Our target is the DUF2141 domain-containing protein from Spirosomataceae, possibly one domain of a longer chain. The binder is a nanobody, and both chains are numbered sequentially as shown. Everything here about structure and binding is computed from models, and no experiment has tested it yet.

The target reads: MSIFLAALLALPRPAPNPPNKATLTVEIRNIRDNEGRIQLGLFKPSAGFPDKAKPFDTRMIAATKGSVQLVFAVEPGEYALAAYHDINSNGKLDTRLLGIPKEPYGFSNNVRPRMSAPSFADCKVVIGHDNKVIHIQLK

The starting nanobody reads: QVQLVESGGGLVQAGGSLRLSCAASGSDFSFLSTGWYRQAPGKQRELVAAIILGFIRKYADSVKGRFTLSRDNAKNTVYLQMNSLKPEDTAVYYCNVRNILDYWGQGTQVTVSS

Predicted structure:
Amino acid sequence: MSIFLAALLALPRPAPNPPNKATLTVEIRNIRDNEGRIQLGLFKPSAGFPDKAKPFDTRMIAATKGSVQLVFAVEPGEYALAAYHDINSNGKLDTRLLGIPKEPYGFSNNVRPRMSAPSFADCKVVIGHDNKVIHIQLK
Amino acid sequence: QVQLVESGGGLVQAGGSLRLSCAASGSDFSFLSTGWYRQAPGKQRELVAAIILGFIRKYADSVKGRFTLSRDNAKNTVYLQMNSLKPEDTAVYYCNVRNILDYWGQGTQVTVSS
């Protein structure tokens, strides 16, 4: 008599997002080694993006060669993201780089800087009521 | 075109403090990084402190806990507060900003006497 099937004990369900929030999942790709940390900033609209704006939220995770995923719960709106692989997270810096960081970075929409860092508009991701997955390629 | 002007260097006794300033001028700045480098005689230039992508702060191990990087966006100025100075901190300090190109200041001398 095998009545103790797991079906009688309902499996826990994931908690839903708070009302009026969607899940934004960010996959950071092209991580070249396991050293350091991935740092990710989430920004609301700002003319100062990226370098003169304060991020609305941030995430940090140990680097894993290949990719990592980071998650935000956000209200519908316009956002931009900037990611950085801080290979020397322990504060050591490669002094041979003469002010040119060799450490990889990326932006939402995979915008590449040309004459200036990209604007918010270049990096804009629109979040509605549905969950969204985006990918940021580090270089 | 971006021009960077450093100030605040000088001679100070060990244990003292200095505040370096870097004022940026030119049209529309939007940089991947802003920071301070230093070069002692006969040595390679090394990174001291940087702000990356506006929110990530890095410090060389030798200055961590003693130096603090800050920014005043209204003045387009970045500051390096240097406390508990040591003779080993003696160098020319250079402001740097970067997008695709590096822009450098002319440097300001810091001399820490024992």
């Amino acid at each position: 008599m095998s009545i103790f099937l797991a079906a009688l004990l309902a499996l826990p369900r994931p908690a839903p997002n708070p009302p009026n929030k969607a899940t934004l999942t960010v996959e950071i790709r092209n991580i070249r080694d396991n050293e350091g940390r991935i740092q990710l900033g989430l920004f609301k609209p700002s003319a100062g993006f990226p370098d003169k704006a304060k991020p609305f939220d941030t995430r940090m995770i140990a680097a894993t060669k290949g990719s990592v995923q980071l998650v935000f719960a956000v209200e519908p709106g316009e956002y931009a993201l900037a990611a950085y692989h801080d290979i020397n997270s322990n504060g050591k810096l490669d002094t041979r780089l003469l002010g040119i960081p060799k450490e990889p970075y990326g932006f939402s929409n995979n915008v590449r800087p040309r004459m200036s860092a990209p604007s918010f508009a270049d990096c804009k991701v629109v979040i509605g009521h549905d969950n969204k997955v985006i990918h940021i390629q580090l270089k | 075109q971006v021009q960077l002007v450093e100030s605040g260097g000088g001679l100070v006794q060990a244990g003292g403090s200095l505040r370096l300033s870097c004022a940026a001028s030119g049209s529309d700045f939007s940089f991947l990084s802003t920071g301070w480098y230093r070069q002692a005689p006969g040595k390679q230039r090394e990174l001291v402190a940087a702000i990356i992508l506006g929110f990530i702060r890095k410090y060389a191990d030798s200055v961590k806990g003693r130096f603090t990087l800050s920014r005043d966006n209204a003045k387009n100025t970045v500051y390096l507060q240097m406390n508990s100075l040591k003779p080993e901190d003696t160098a020319v300090y250079y402001c740097n900003v970067r997008n695709i190109l590096d822009y450098w200041g002319q440097g300001t001398q810091v001399t820490v006497s024992s």

Look first at how this start is modelled to sit. In CDR1, the backbones of F29, S30 and F31 hydrogen-bond to target residues K52, D51, S116 and A117, while the L32 side chain rests among target Y105, F107, P113 and A117. In CDR2, F55 lies against a patch formed by target L40, G41, F43, P55 and T58, and K58 forms salt bridges with target D86 and E103. In CDR3, R98, N99 and I100 meet the target's 100s loop and the stretch from P113 to S116. This is our first running best.

## Variant 1: F55L

The CDR2 mutation F55L is predicted to destabilize the complex, so F55 stays. The phenylalanine touches target L40, G41, F43, P55 and T58. Leucine keeps F43 and P55, picks up Q39, and loses the rest. The likely reason is size: leucine is greasy too, but it is smaller and has no aromatic ring to cover this patch.

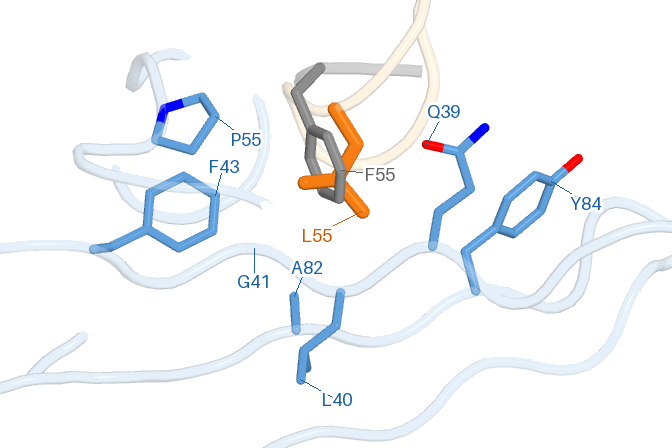
F55L, with the old side chain in gray, the new one in orange and target residues including L40, F43 and P55 in blue. Dashes in these pictures mark polar contacts in a single prediction; the description keeps to bonds found in a majority of the models.

## Variant 2: F31L

In CDR1, F31L is expected to reduce affinity sharply, and the running best is unchanged. F31 is modelled with its backbone hydrogen-bonded to target D51. The leucine version has no reliably modelled placement, so we can't compare contacts one by one. Leucine could still offer that backbone bond, so the loss may reflect the missing aromatic bulk, though the contacts don't prove it.

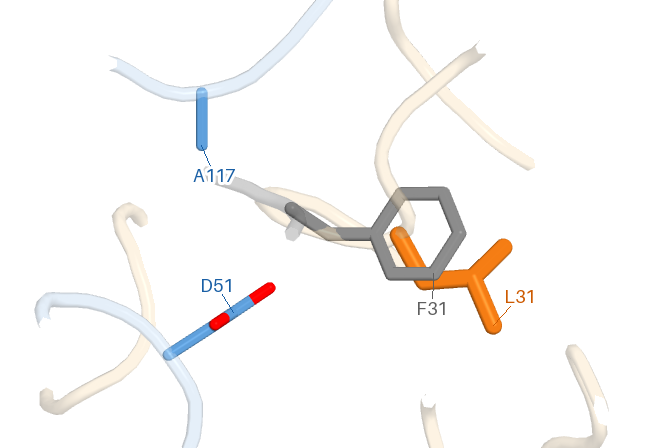
F31L in CDR1, drawn with target residues D51 and A117.

## Variant 3: L53W, R98L and I100M

Three mutations arrive together here, L53W in CDR2 with R98L and I100M in CDR3, and the set is predicted to destabilize the complex strongly. None is kept. Before the change, L53 sits against target A82 and F107, R98 hydrogen-bonds to the backbone of target I100, and the binder's own I100 touches target P113 and R114. The new model is too uncertain to show what replaces these contacts. Tryptophan is much larger than leucine, and leucine can't replace arginine's hydrogen bond, but the blame can't be divided.

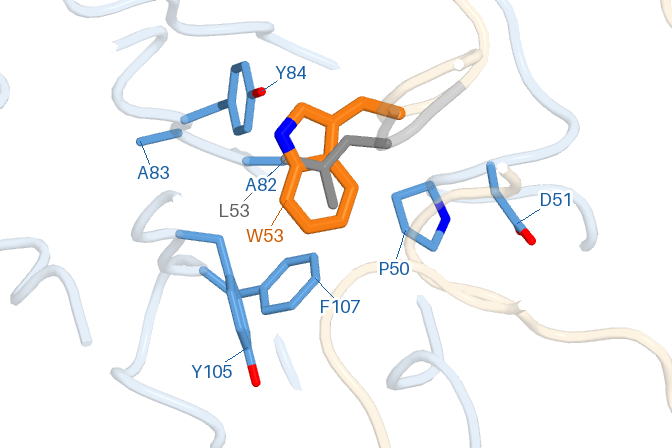
L53W in CDR2, shown with target residues including A82, Y84, Y105 and F107.

## Variant 4: L32P

L32P, in CDR1, is expected to reduce affinity, and leucine remains in the running best. L32 fills a greasy spot between target Y105, F107, P113 and A117; proline keeps only Y105. The binder also shifts, and the backbone hydrogen bonds from F29 and S30 disappear, while F31 gains contacts with target P50, F107 and P113. Proline is smaller and stiffens the backbone, which probably suits this loop poorly.

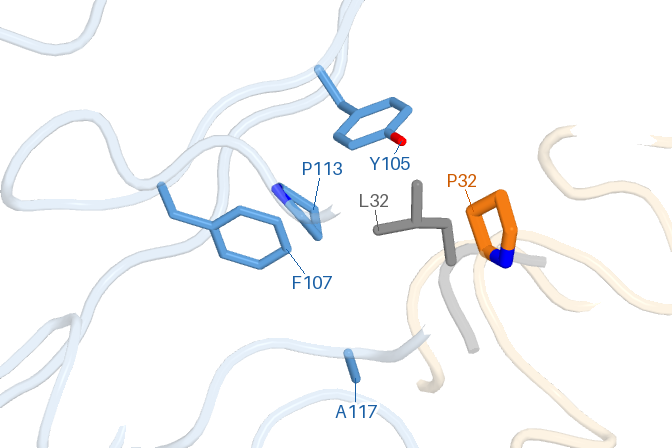
L32P in CDR1, beside target residues Y105, F107, P113 and A117.

## Variant 5: R98G

R98G, in CDR3, leaves predicted affinity about where it was, and the running best keeps its arginine. That is curious, because R98 hydrogen-bonds to the backbone of target I100 and rests against it, whereas glycine has no side chain and makes no lasting contact. Perhaps the arginine's bond contributes little overall.

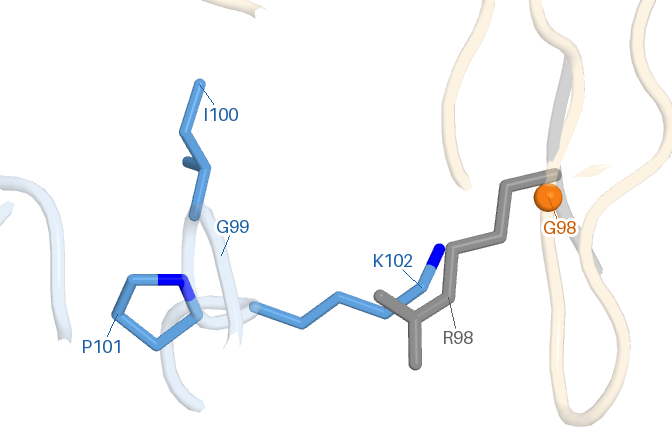
R98G in CDR3, near target residues G99, I100, P101 and K102.

## Variant 6: F29L, I52Y and F55S

This variant combines F29L in CDR1 with I52Y and F55S in CDR2, and it is predicted to destabilize the complex by a wide margin. All three are dropped. In the running best, F29 offers a backbone hydrogen bond to target K52, I52 touches target Y84, and F55 covers its broad patch. The new placement is unreliable. Serine is small and polar where F55 is large and greasy, a plausible source of trouble, but the other two mutations can't be cleared.

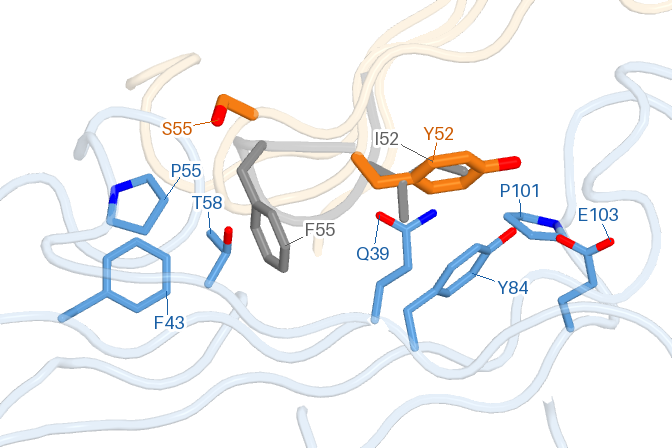
F55S and I52Y laid onto the earlier design's pose, near target residues including F43, P55 and Y84.

## Variant 7: R98A

Back to position 98, now with alanine: R98A is expected to reduce affinity greatly, and arginine stays. Alanine only grazes target I100. The binder shifts, and the backbone bonds from F29 and S30 to target K52, S116 and A117 are lost, though Y37 and L47 gain contacts with target I100. Losing arginine's hydrogen bond can't be the whole story, since glycine loses it too at little predicted cost. The contacts don't explain why the two differ.

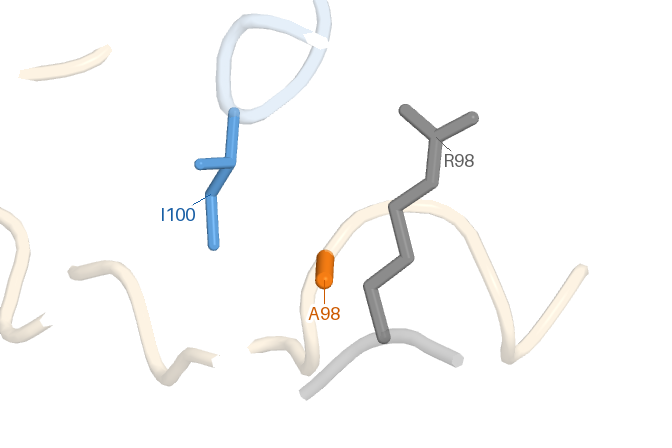
R98A, with the old binder laid onto the new pose, beside target residue I100.

## Variant 8: S30N, R98G and I100S

S30N in CDR1 joins R98G and I100S in CDR3, and together they are predicted to destabilize the complex. The running best carries on without them. N30 reaches the backbone of target M115 but gives up S30's bonds to D51, S116 and A117. S100 loses the isoleucine's contacts with target P113 and R114, and N99 loses its hydrogen bond to the backbone of M115. Swapping greasy isoleucine for small, polar serine may hurt, but no single mutation can be held responsible.

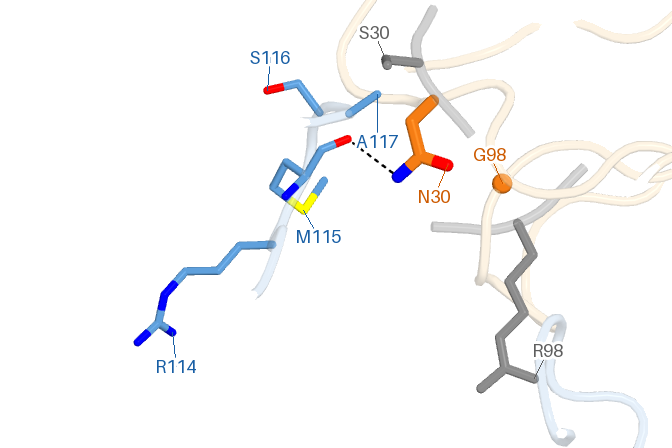
S30N and R98G, with the old binder laid onto the new pose, near target residues R114, M115, S116 and A117.

## Variant 9: I56V

In CDR2, I56V is expected to enhance affinity, and V56 joins the running best. Both side chains touch target Q39 and Y84, and nearby L53 now also meets Y84. Valine is slightly smaller and just as greasy, so it may simply fit better here.

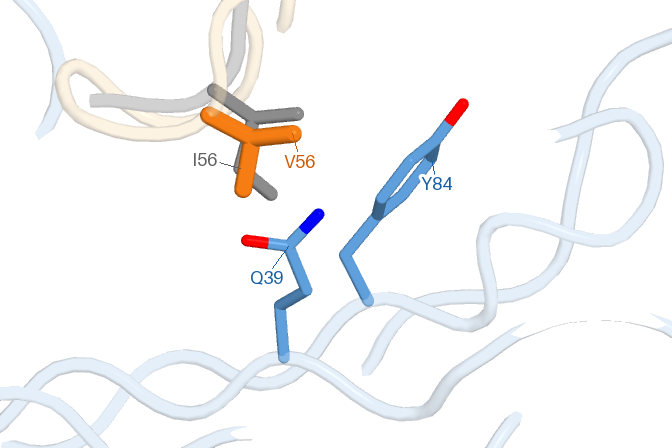
I56V in CDR2, beside target residues Q39 and Y84.

## Variant 10: V56L

The same position changes again, and V56L is predicted to destabilize the complex. Valine stays. Leucine touches the same two target residues, Q39 and Y84, so the contact list can't separate them. Size offers a consistent hint: isoleucine and leucine are both larger than valine, and both are ranked below it.

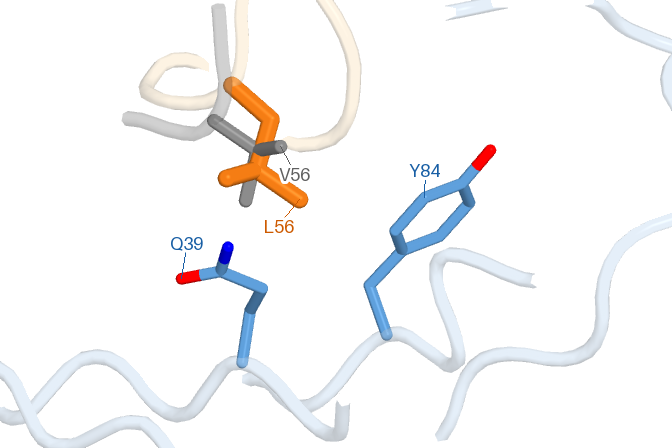
V56L in CDR2, beside target residues Q39 and Y84.

## Variant 11: N99P

N99P, in CDR3, is expected to reduce affinity, so N99 is retained. The asparagine side chain hydrogen-bonds to the backbone of target M115 and rests against S116. Proline only brushes both, and S30 loses its backbone bond to S116 as well. Proline's side chain can't form hydrogen bonds, which probably accounts for part of the loss.

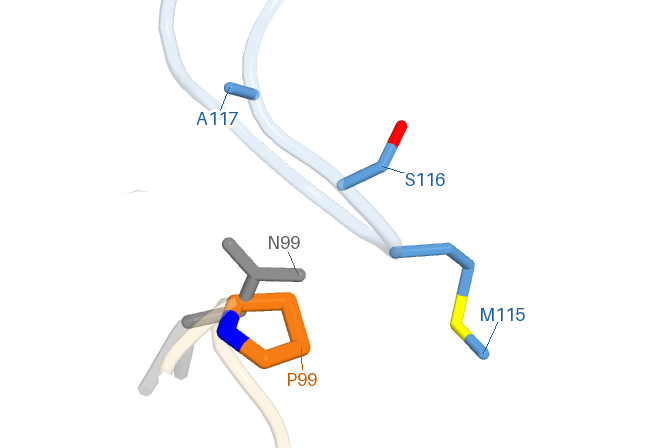
N99P in CDR3, near target residues M115, S116 and A117.

## Variant 12: S30N, T34K and L101R

Two CDR1 mutations, S30N and T34K, come with L101R in CDR3, and the trio is predicted to stabilize the complex. All three enter the running best. N30 keeps a backbone bond with target A117, and its side chain now reaches the backbones of F49, D51 and A117. T34 has no lasting target contact, but K34 forms a salt bridge with D51. Neither L101 nor R101 settles against the target. Opposite charges at K34 and D51 offer a likely reason, though the trio's gain can't be assigned to one member.

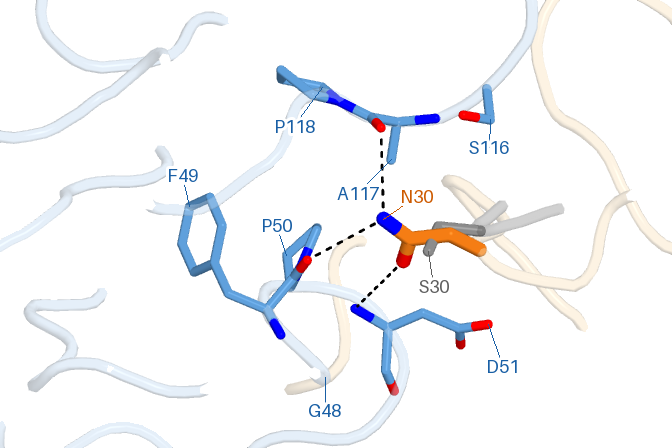
S30N in CDR1, near target residues including F49, D51, S116 and A117.

## Variant 13: D102N

D102N, in CDR3, is expected to make essentially no difference to affinity, and D102 stays. Neither side chain holds a steady contact with the target. The mutation removes a negative charge, but apparently at a spot where the target hardly notices.

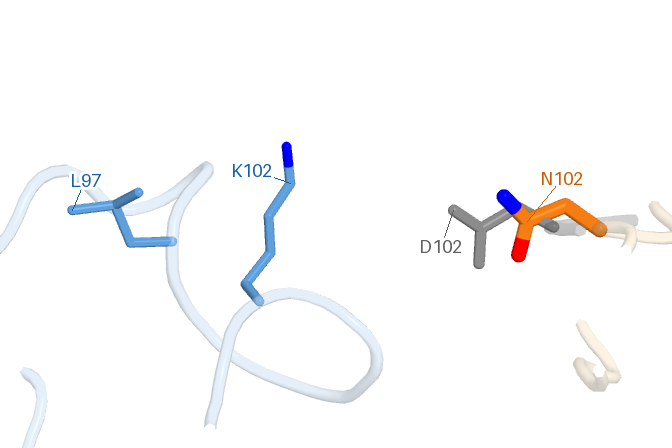
D102N in CDR3, drawn with target residues L97 and K102.

## Variant 14: F29L

F29L now appears alone, and it is predicted to stabilize the complex. L29 joins the running best. In this background F29 only grazes target D51 and K52, whereas the backbone of L29 hydrogen-bonds to K52, and neighboring D28 meets target M115. The smaller side chain may be easier to accommodate here. The same mutation sat in a losing trio earlier, but that result never isolated it.

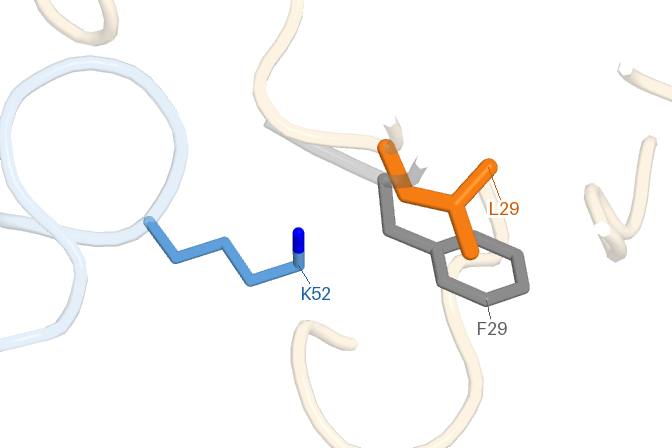
F29L in CDR1, beside target residue K52.

## Variant 15: D28T, N30S and I100V

D28T and N30S in CDR1 combine with I100V in CDR3, and the set is expected to reduce affinity. The running best keeps D28, N30 and I100. T28 loses contact with target M115, S30 lacks asparagine's side-chain bonds to F49, D51 and A117, and V100 trades M115 for P113. The backbone bond from L29 to K52 goes too. Fewer polar contacts from position 30 may matter, but the three effects remain tangled.

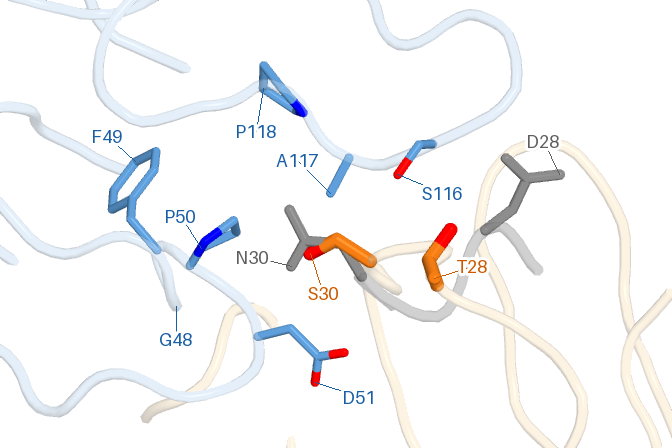
N30S and D28T in CDR1, near target residues including F49, D51, S116 and A117.

## Where the design ends up

The overall best is the design from F29L, which also carries I56V, S30N, T34K and L101R. It is predicted to bind far more strongly than the start.

Its sequence reads: QVQLVESGGGLVQAGGSLRLSCAASGSDLNFLSKGWYRQAPGKQRELVAAIILGFVRKYADSVKGRFTLSRDNAKNTVYLQMNSLKPEDTAVYYCNVRNIRDYWGQGTQVTVSS

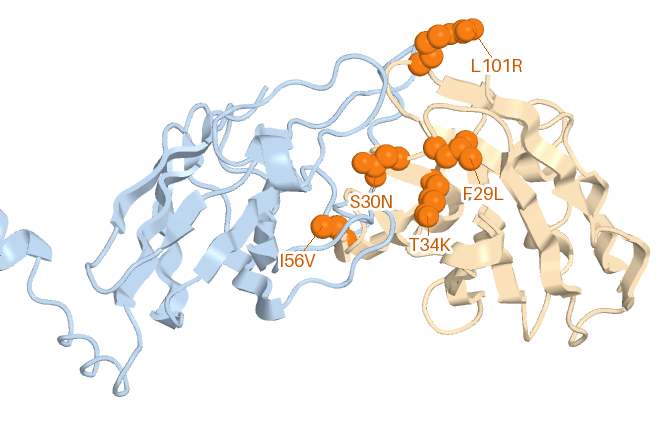
The whole final complex, with the target in pale blue, the binder in pale orange and the side chains changed from the start as orange spheres.

## What this target wants from a binder

The predictions favor a greasy CDR2 surface. Position 55 wants a phenylalanine against target F43 and P55, not leucine, and serine looks risky. Position 56 favors compact valine over isoleucine or leucine. Leucine at 53 is the safe choice, since tryptophan was only seen in a losing group. K58 faces the acidic pair D86 and E103, so its positive charge makes sense, though no variant tests it.

In CDR1, the predictions favor leucine at 29, phenylalanine at 31 and leucine, not proline, at 32. Asparagine at 30 and lysine at 34 look promising near D51, but their gain came as part of a group, and asparagine at 30 also appeared in a losing one.

In CDR3, keep asparagine at 99 and avoid proline there. Isoleucine at 100 is the cautious choice, because methionine, serine and valine appeared only in losing groups. At 98, arginine is safe, glycine looks tolerable and alanine does not, for reasons the contacts leave open. Position 102 seems indifferent to losing its charge, and the role of arginine at 101 is unresolved.